User: The target is an HNH domain-containing protein: MSRLQHKKGRKSNYVKRLVNNPDWEEAKRKVRIRDGHKCQMCGKDFNLEIHHKTYRVNGKSIVGHELEHLDCLVTLCGDCHLKVHKYHIKL

The starting minibinder has 92 residues: GEEEARRAYRAFERAARENRDPPNLIDMVLDMGDYLAERGQDDLVERAARIGARELKRLVSDENGISTYRTEVQMRGADARIVRAFRRELDQ

A model of the two together, with the target as the first chain:
């Protein structure tokens, strides 16, 4: 099976760094580096996403301020990310 | 600081050897390269590119596959040092 499809998906990660909010992209980069580029639930090293464990700290939203709250973020593979949402897993 | 950057690089080097997914390896190299460049660690950027190319070549054994990923690295990036270094190493 060819891995050609993943180059389109991988474009989104790096291209987002260049066109999106640079603070958010830097926060994601730091979290991936911290997490060893592996899913923190199952150890998978592909199809990785960044999950917000919470959107609030001390009653205030961290949306747009994630670089200051890296402990609220975690690396998960797509499958584990879906499970977290489907089964309301608290991380 | 410089000590933290070198420690991060060593962790990256170990993780790259264990990684089995070429697209994730490319993400790892680009992430580490940008991180190191922001901290003035140009020598480590070059090392990250060399390690990344070595490991990608081990995961992708044919020239067509390498050429495809070399194009993907270019498509993902602007004119950044890690992108130029990584592509150069993949040509060798």
């Amino acid at each position: 099976m060819s891995r050609l499809q993943h180059k389109k998906g991988r474009k989104s990660n790096y291209v987002k760094r260049l066109v999106n909010n640079p603070d958010w992209e830097e926060a994601k980069r730091k979290v991936r580096i911290r997490d060893g580029h592996k899913c923190q639930m199952c150890g998978k090293d592909f199809n990785l996403e960044i999950h917000h464990k919470t959107y609030r700290v001390n009653g205030k939203s961290i949306v747009g301020h994630e670089l200051e709250h890296l402990d609220c973020l975690v690396t998960l593979c797509g499958d584990c990310h879906l499970k977290v949402h489907k089964y309301h897993i608290k991380l | 600081g410089e000590e933290e950057a070198r420690r991060a690089y060593r962790a990256f080097e170990r993780a790259a050897r264990e990684n089995r997914d070429p697209p994730n390896l490319i993400d790892m190299v680009l992430d580490m390269g940008d991180y190191l460049a922001e901290r003035g660690q140009d020598d480590l950027v070059e090392r990250a590119a060399r390690i990344g190319a070595r490991e990608l070549k081990r995961l992708v054994s044919d020239e067509n596959g390498i050429s495809t990923y070399r194009t993907e690295v270019q498509m993902r990036g602007a004119d950044a040092r890690i992108v130029r270094a990584f592509r150069r190493e993949l040509d060798q």

Where do they meet?

Model: All structures and binding outcomes here are computer predictions, with nothing measured. The binder's helix 2 lies against target Arg29, Arg32 and Ile33, on a helix, and His37, on a loop. The binder's preceding loop meets target Asp45 and Phe46, while its helix 1 reaches target Lys38.

User: Binder Asn24, in helix 2, hydrogen-bonds to the backbone of target His37 and Asp45; loop Gly77 has no lasting contact. Does p.Asn24His + p.Gly77Val make a better predicted binder?

Model: No, a worse one, with no reliable pose. Histidine may not reproduce the small amide's hydrogen bonds, or valine may strain the loop.

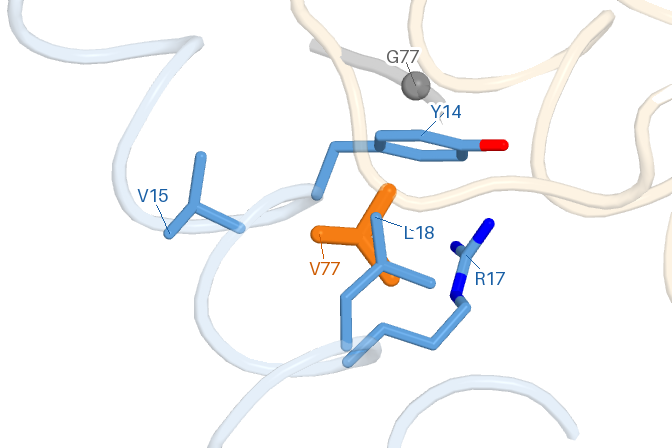
Binder p.Gly77Val overlaid on the earlier pose, old side chain gray and new orange, with target Tyr14, Val15, Arg17 and Leu18 in blue. Only one of the repeated predictions is pictured each time, with dashes for its possible hydrogen bonds; the text counts only contacts that most of the models share.

User: In binder helix 2, Pro23 grazes target Arg3, and Leu30 has no regular partner. Is p.Pro23Asp + p.Leu30Ala predicted to outperform the start?

Model: It is, and this mutant becomes the current lead. Neither new residue holds a target contact, but binder Asp21 now rests against target Asp45, and binder Arg39 pairs with target Glu26. The benefit may be indirect, since aspartate suits a helix's first turn and alanine favors helices.

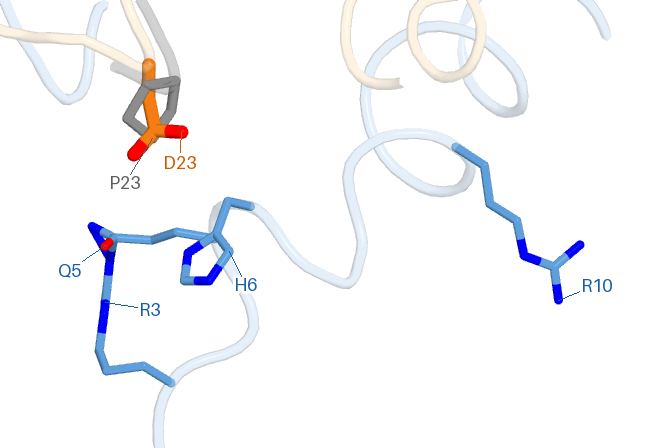
Binder p.Pro23Asp with target Arg3, Gln5, His6 and Arg10.

User: Binder loop residue Arg20 makes a backbone hydrogen bond to target Asp45, and Met75, in helix 4, brushes target Tyr14. How does p.Arg20Asn + p.Met75Ile change binding?

Model: It sharply erodes predicted binding, leaving the binder's placement uncertain. Asparagine might reshape the loop, or branched isoleucine might disturb helix 4.

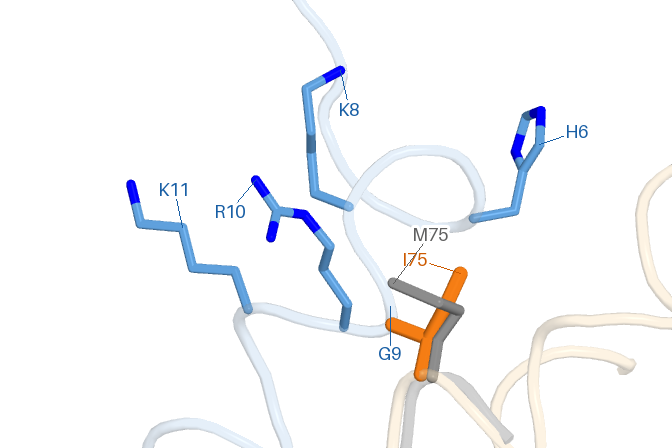
Binder p.Met75Ile on the earlier pose, with target His6, Lys8, Arg10 and Lys11.

User: Binder Asn24 bonds to the target's backbone, and Met32, further along helix 2, leans on target Ile33. Does p.Asn24Leu + p.Met32Ala improve the binder?

Model: No, it is predicted to be far worse, without a dependable pose. Leucine's side chain cannot hydrogen-bond, and alanine offers Ile33 little surface; either could explain the drop.

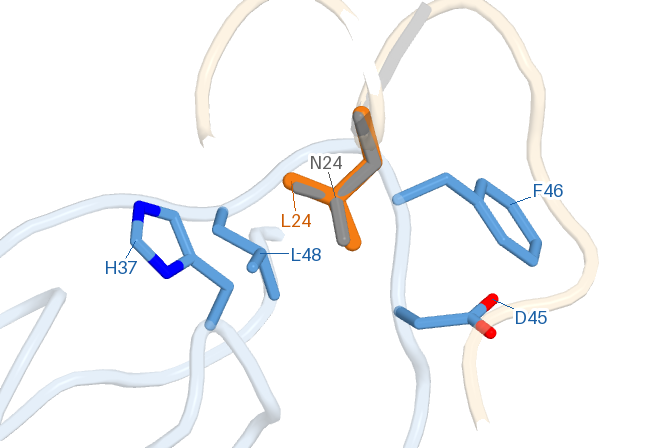
Binder p.Asn24Leu on the earlier pose, with target His37, Asp45, Phe46 and Leu48.

User: Binder Tyr35, in helix 2, also lies against target Ile33, while Ile82, in helix 5, keeps no target contact. Does p.Tyr35Glu + p.Ile82Val outperform the current lead?

Model: Yes, in the prediction, and both swaps carry forward. Glu35 still meets Ile33 and adds salt bridges to target Arg29 and Lys30, although binder Arg39 loses its bridge. An acid plausibly suits this basic patch better than a bulky ring, but Val82 may contribute.

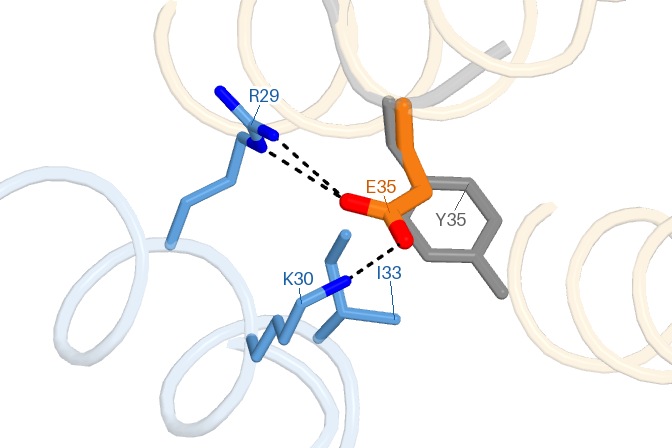
Binder p.Tyr35Glu with target Arg29, Lys30 and Ile33.

User: Binder Glu35 holds those bridges, and Arg20 its backbone bond to target Asp45. What does p.Arg20Lys + p.Glu35Tyr do to binding?

Model: It weakens predicted binding. Lys20 keeps the backbone bond, while Tyr35 retains only the Ile33 contact. This again suggests glutamate fits better than tyrosine, though lysine could carry its own cost.

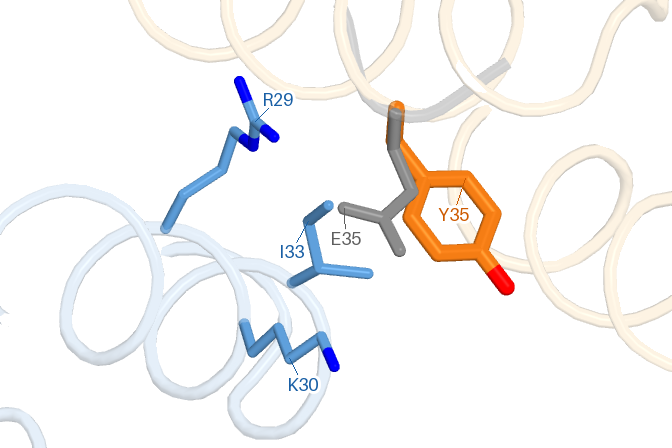
Binder p.Glu35Tyr with target Arg29, Lys30 and Ile33.

User: Binder loop residue Asp21 sits against target Phe46, and Asp27, in helix 2, skims target His37. Does p.Asp21Leu + p.Asp27Lys make a better binder?

Model: No, a far worse one by prediction, and no convincing pose emerges. Removing two acids and adding a base may be unfavorable against such a positively charged target.

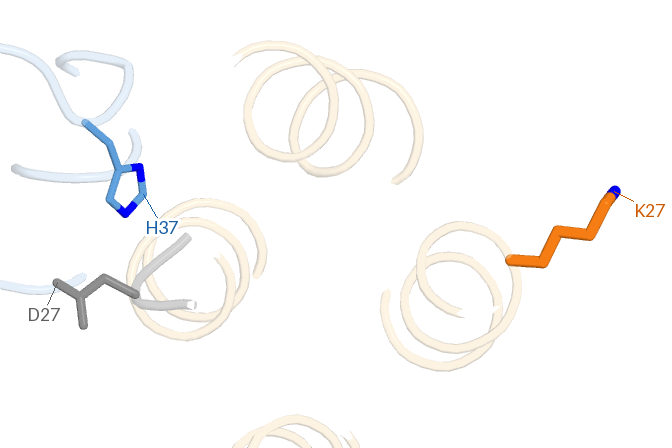
Binder p.Asp27Lys on the earlier pose, with target His37.

User: In binder helix 2, Met32 contacts target Ile33, and Asp34 contacts target Arg29. Is it correct that p.Met32Tyr + p.Asp34Arg outperforms the current lead?

Model: Correct; it is predicted to bind better and becomes the current lead. The pose shifts, Tyr32 spans target Ile33 and His37, and binder Met75 settles against target Ser12. Arg34 lies against Arg29 despite their shared charge, while binder Glu38 and Arg39 no longer sit near the like charges of target Glu26 and Lys30. The ring's broader packing and that relief may explain the gain, but neither swap is tested alone.

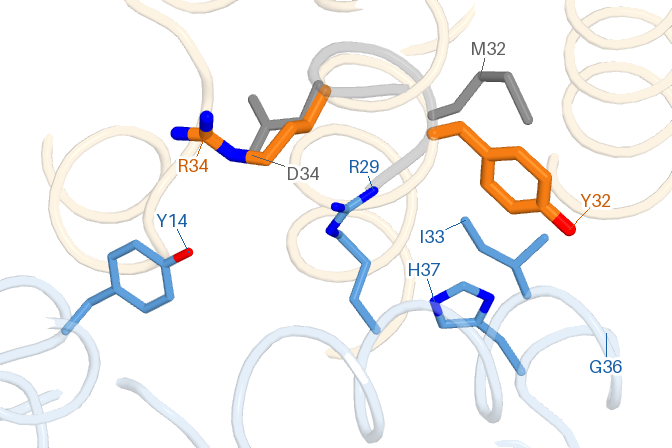
Binder p.Met32Tyr + p.Asp34Arg, the old binder overlaid on the new pose, with target Arg29, Ile33 and His37.

User: Binder Tyr32 now covers target Ile33 and His37, and binder Arg20 still bonds to target Asp45. How does p.Arg20Val + p.Tyr32Ile affect binding?

Model: Predicted binding falls steeply. Val20 preserves the backbone bond, but Ile32 only grazes Ile33. The Ser12 contact disappears and both like-charge pairs return, suggesting that the ring helps hold the shifted pose.

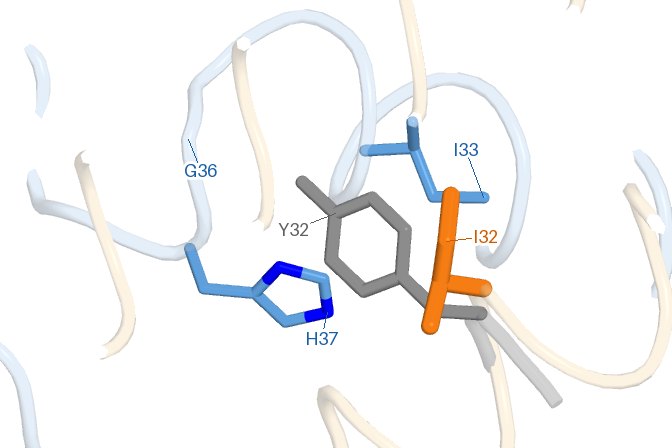
Binder p.Tyr32Ile with target Ile33, Gly36 and His37.

User: Binder Arg34 rests on target Arg29, and Arg76, in helix 4, lightly touches target Arg3, Leu4 and Tyr14. Does p.Arg34Asp + p.Arg76Tyr give a better binder?

Model: No, the prediction is far worse. The binder moves, with Asp34 scarcely reaching Arg29 and Tyr76 just brushing Tyr14, although binder Tyr32 gains a hydrogen bond to target Ile33's backbone. Arginine's reach, at either position, may matter more than charge matching.

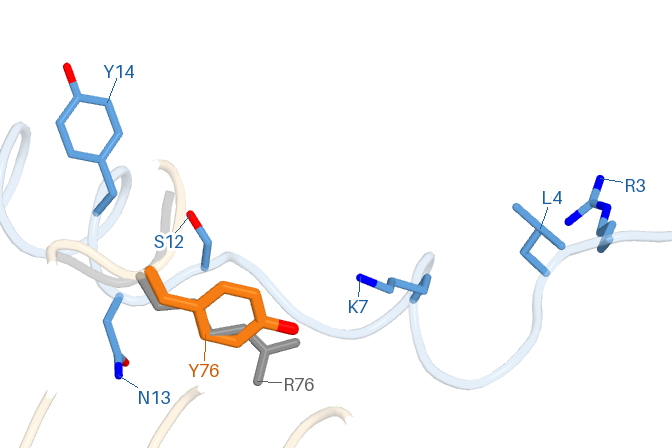
Binder p.Arg76Tyr with target Arg3, Leu4, Ser12 and Tyr14.

User: In the binder's loop, Asn19 skims target Asp45, and Asp21 meets target Phe46. Does p.Asn19His + p.Asp21Glu outperform the current lead?

Model: No, it underperforms by a wide predicted margin. His19 presses against Asp45 and Glu21 stays on Phe46, but the pose changes and binder Met75 leaves target Ser12. The local contacts don't explain so large a drop.

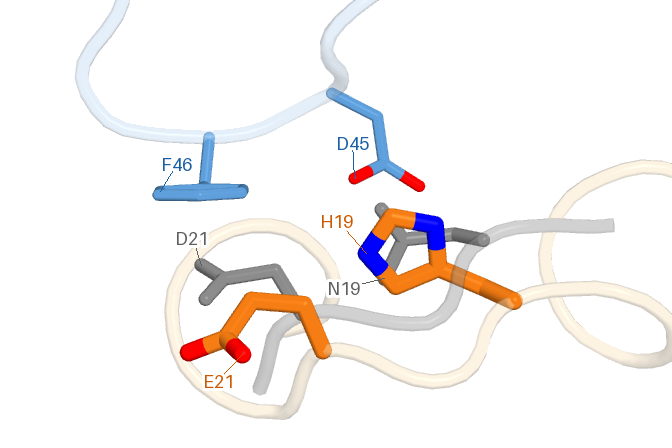
Binder p.Asn19His + p.Asp21Glu with target Asp45 and Phe46.

User: Binder Glu72, in helix 4, lies against target Leu4, and binder Tyr32 against target Ile33 and His37. How does p.Tyr32Glu + p.Glu72Arg alter binding?

Model: It greatly reduces predicted binding, and the pose is unresolved. Glutamate lacks the ring's broad surface, and Arg72 may be repelled by the target's basic N-terminal stretch.

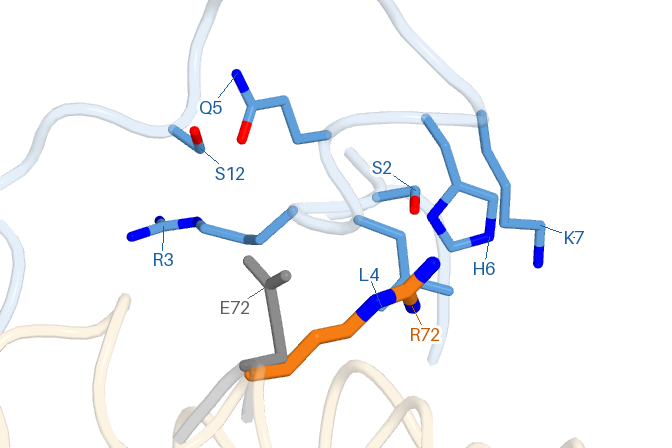
Binder p.Glu72Arg on the earlier pose, with target Arg3, Leu4, Lys7 and Ser12.

User: Binder Glu18, in helix 1, forms a salt bridge with target Lys38, as binder Glu35 does with target Arg29 and Lys30. Does p.Glu18Asp + p.Glu35Leu make a better binder?

Model: No, predicted binding is about the same, so the current lead stays. In a shifted pose, Asp18 grazes target Asp45 and Leu35 grazes target Ile33. Those bridges and the Ser12 contact are gone, so they appear dispensable here; the contacts don't show what compensates.

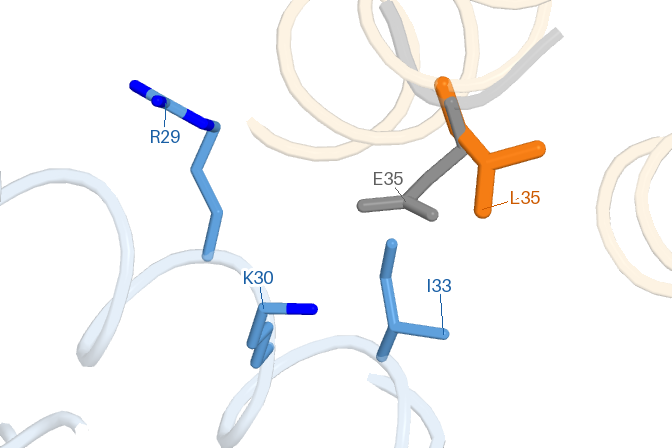
Binder p.Glu35Leu with target Arg29, Lys30 and Ile33.

User: Binder Met28, in helix 2, leans on target His37, and binder Gly77 now brushes target Tyr14. Is p.Met28Leu + p.Gly77Ala expected to beat the current lead?

Model: No, it is expected to fall far short, with no trustworthy pose. Leucine may fit His37 less well than flexible methionine, or the loop may need glycine's backbone freedom.

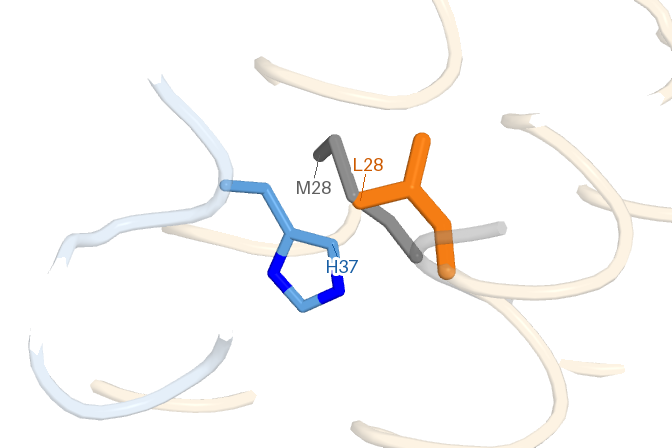
Binder p.Met28Leu with target His37.

User: Binder Asp21 contacts target Phe46, while binder Asp23 just reaches target Arg3 and Leu4. What does p.Asp21Met + p.Asp23Trp do to binding?

Model: It severely erodes predicted binding, and the binder finds no clear placement. Tryptophan may crowd the target's N-terminus, and losing both acids may reduce attraction to the basic target.

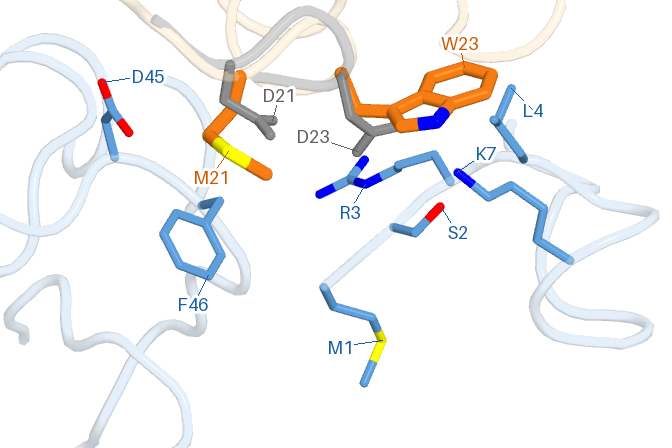
Binder p.Asp21Met + p.Asp23Trp on the earlier pose, with target Arg3, Leu4, Asp45 and Phe46.

User: Binder Asn19 lightly touches target Asp45, and binder Met75 rests on target Ser12. Does p.Asn19Val + p.Met75Ala improve the binder?

Model: No, this mutant is computed to be far worse. Val19 still skims Asp45, Ala75 only brushes target Tyr14, and binder Glu18 loses its bridge. Similar contact losses are tolerated in the Leu35 mutant, so the cause is unclear; valine may suit the loop poorly.

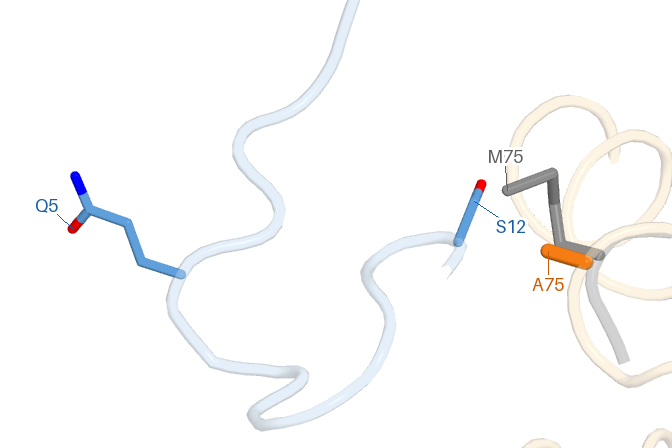
Binder p.Met75Ala with target Gln5 and Ser12.

User: Binder Tyr32 spans target Ile33 and His37, and binder Glu72 meets target Leu4. Does p.Tyr32Arg + p.Glu72Phe outperform the current lead?

Model: No, it heavily underperforms in the prediction and yields no credible pose. Arginine brings positive charge toward a basic target helix, while phenylalanine removes an acid near the basic N-terminus. Either could be responsible.

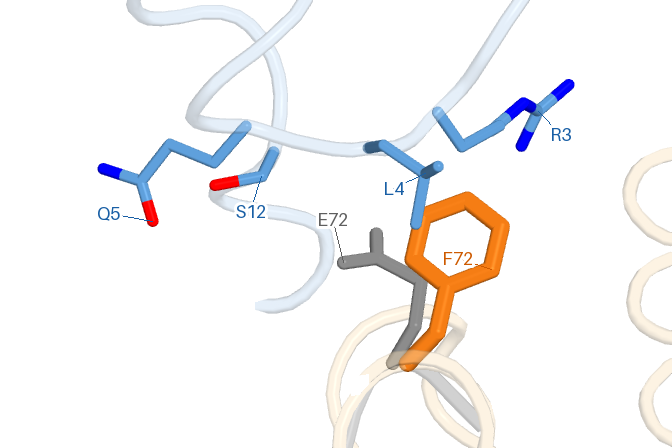
Binder p.Glu72Phe on the earlier pose, with target Arg3, Leu4, Gln5 and Ser12.

User: Which design is best overall?

Model: The current lead, p.Pro23Asp + p.Leu30Ala + p.Met32Tyr + p.Asp34Arg + p.Tyr35Glu + p.Ile82Val, which is predicted to bind far better than the start, with a confidently modelled interface.

Its sequence is: GEEEARRAYRAFERAARENRDPDNLIDMVADYGRELAERGQDDLVERAARIGARELKRLVSDENGISTYRTEVQMRGADARVVRAFRRELDQ

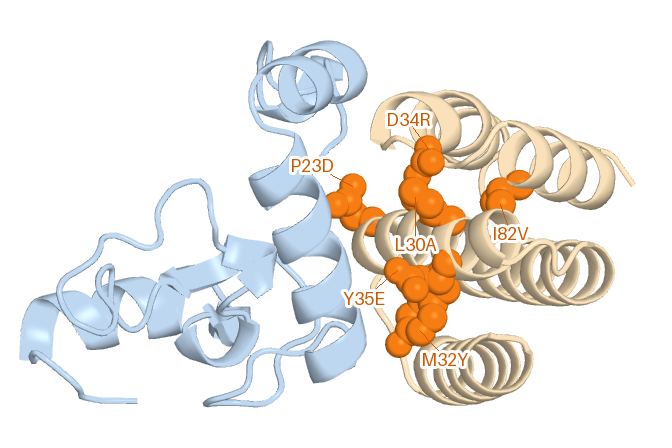
The final complex, target pale blue and binder pale orange, with side chains that differ from the start as orange spheres.

User: What does this target want from a binder?

Model: The predictions favor an interface centered on binder helix 2: a small amide at 24 to hydrogen-bond with the target's backbone, methionine at 28 against target His37, and an aromatic ring at 32 across target Ile33 and His37. Binder Asp31, never varied, bonds to target Arg32 and His37. Near target Arg29, the best design has a long arginine at 34 and glutamates at 35 and 38, although leucine at 35 is tolerated alongside Asp18.

On the flanks, the predictions favor keeping binder Asn19, Arg20 and Asp21 beside target Asp45 and Phe46. In helix 4, binder Thr68, Tyr69 and Glu72 gather around target Leu4, and binder Met75 reaches target Ser12.

They disfavor replacing binder Asn24, Tyr32 or Gly77, altering the loop at 19 to 21, or removing the acids at 23, 27 and 72. Because every mutant pairs two swaps, each single-position preference remains an inference.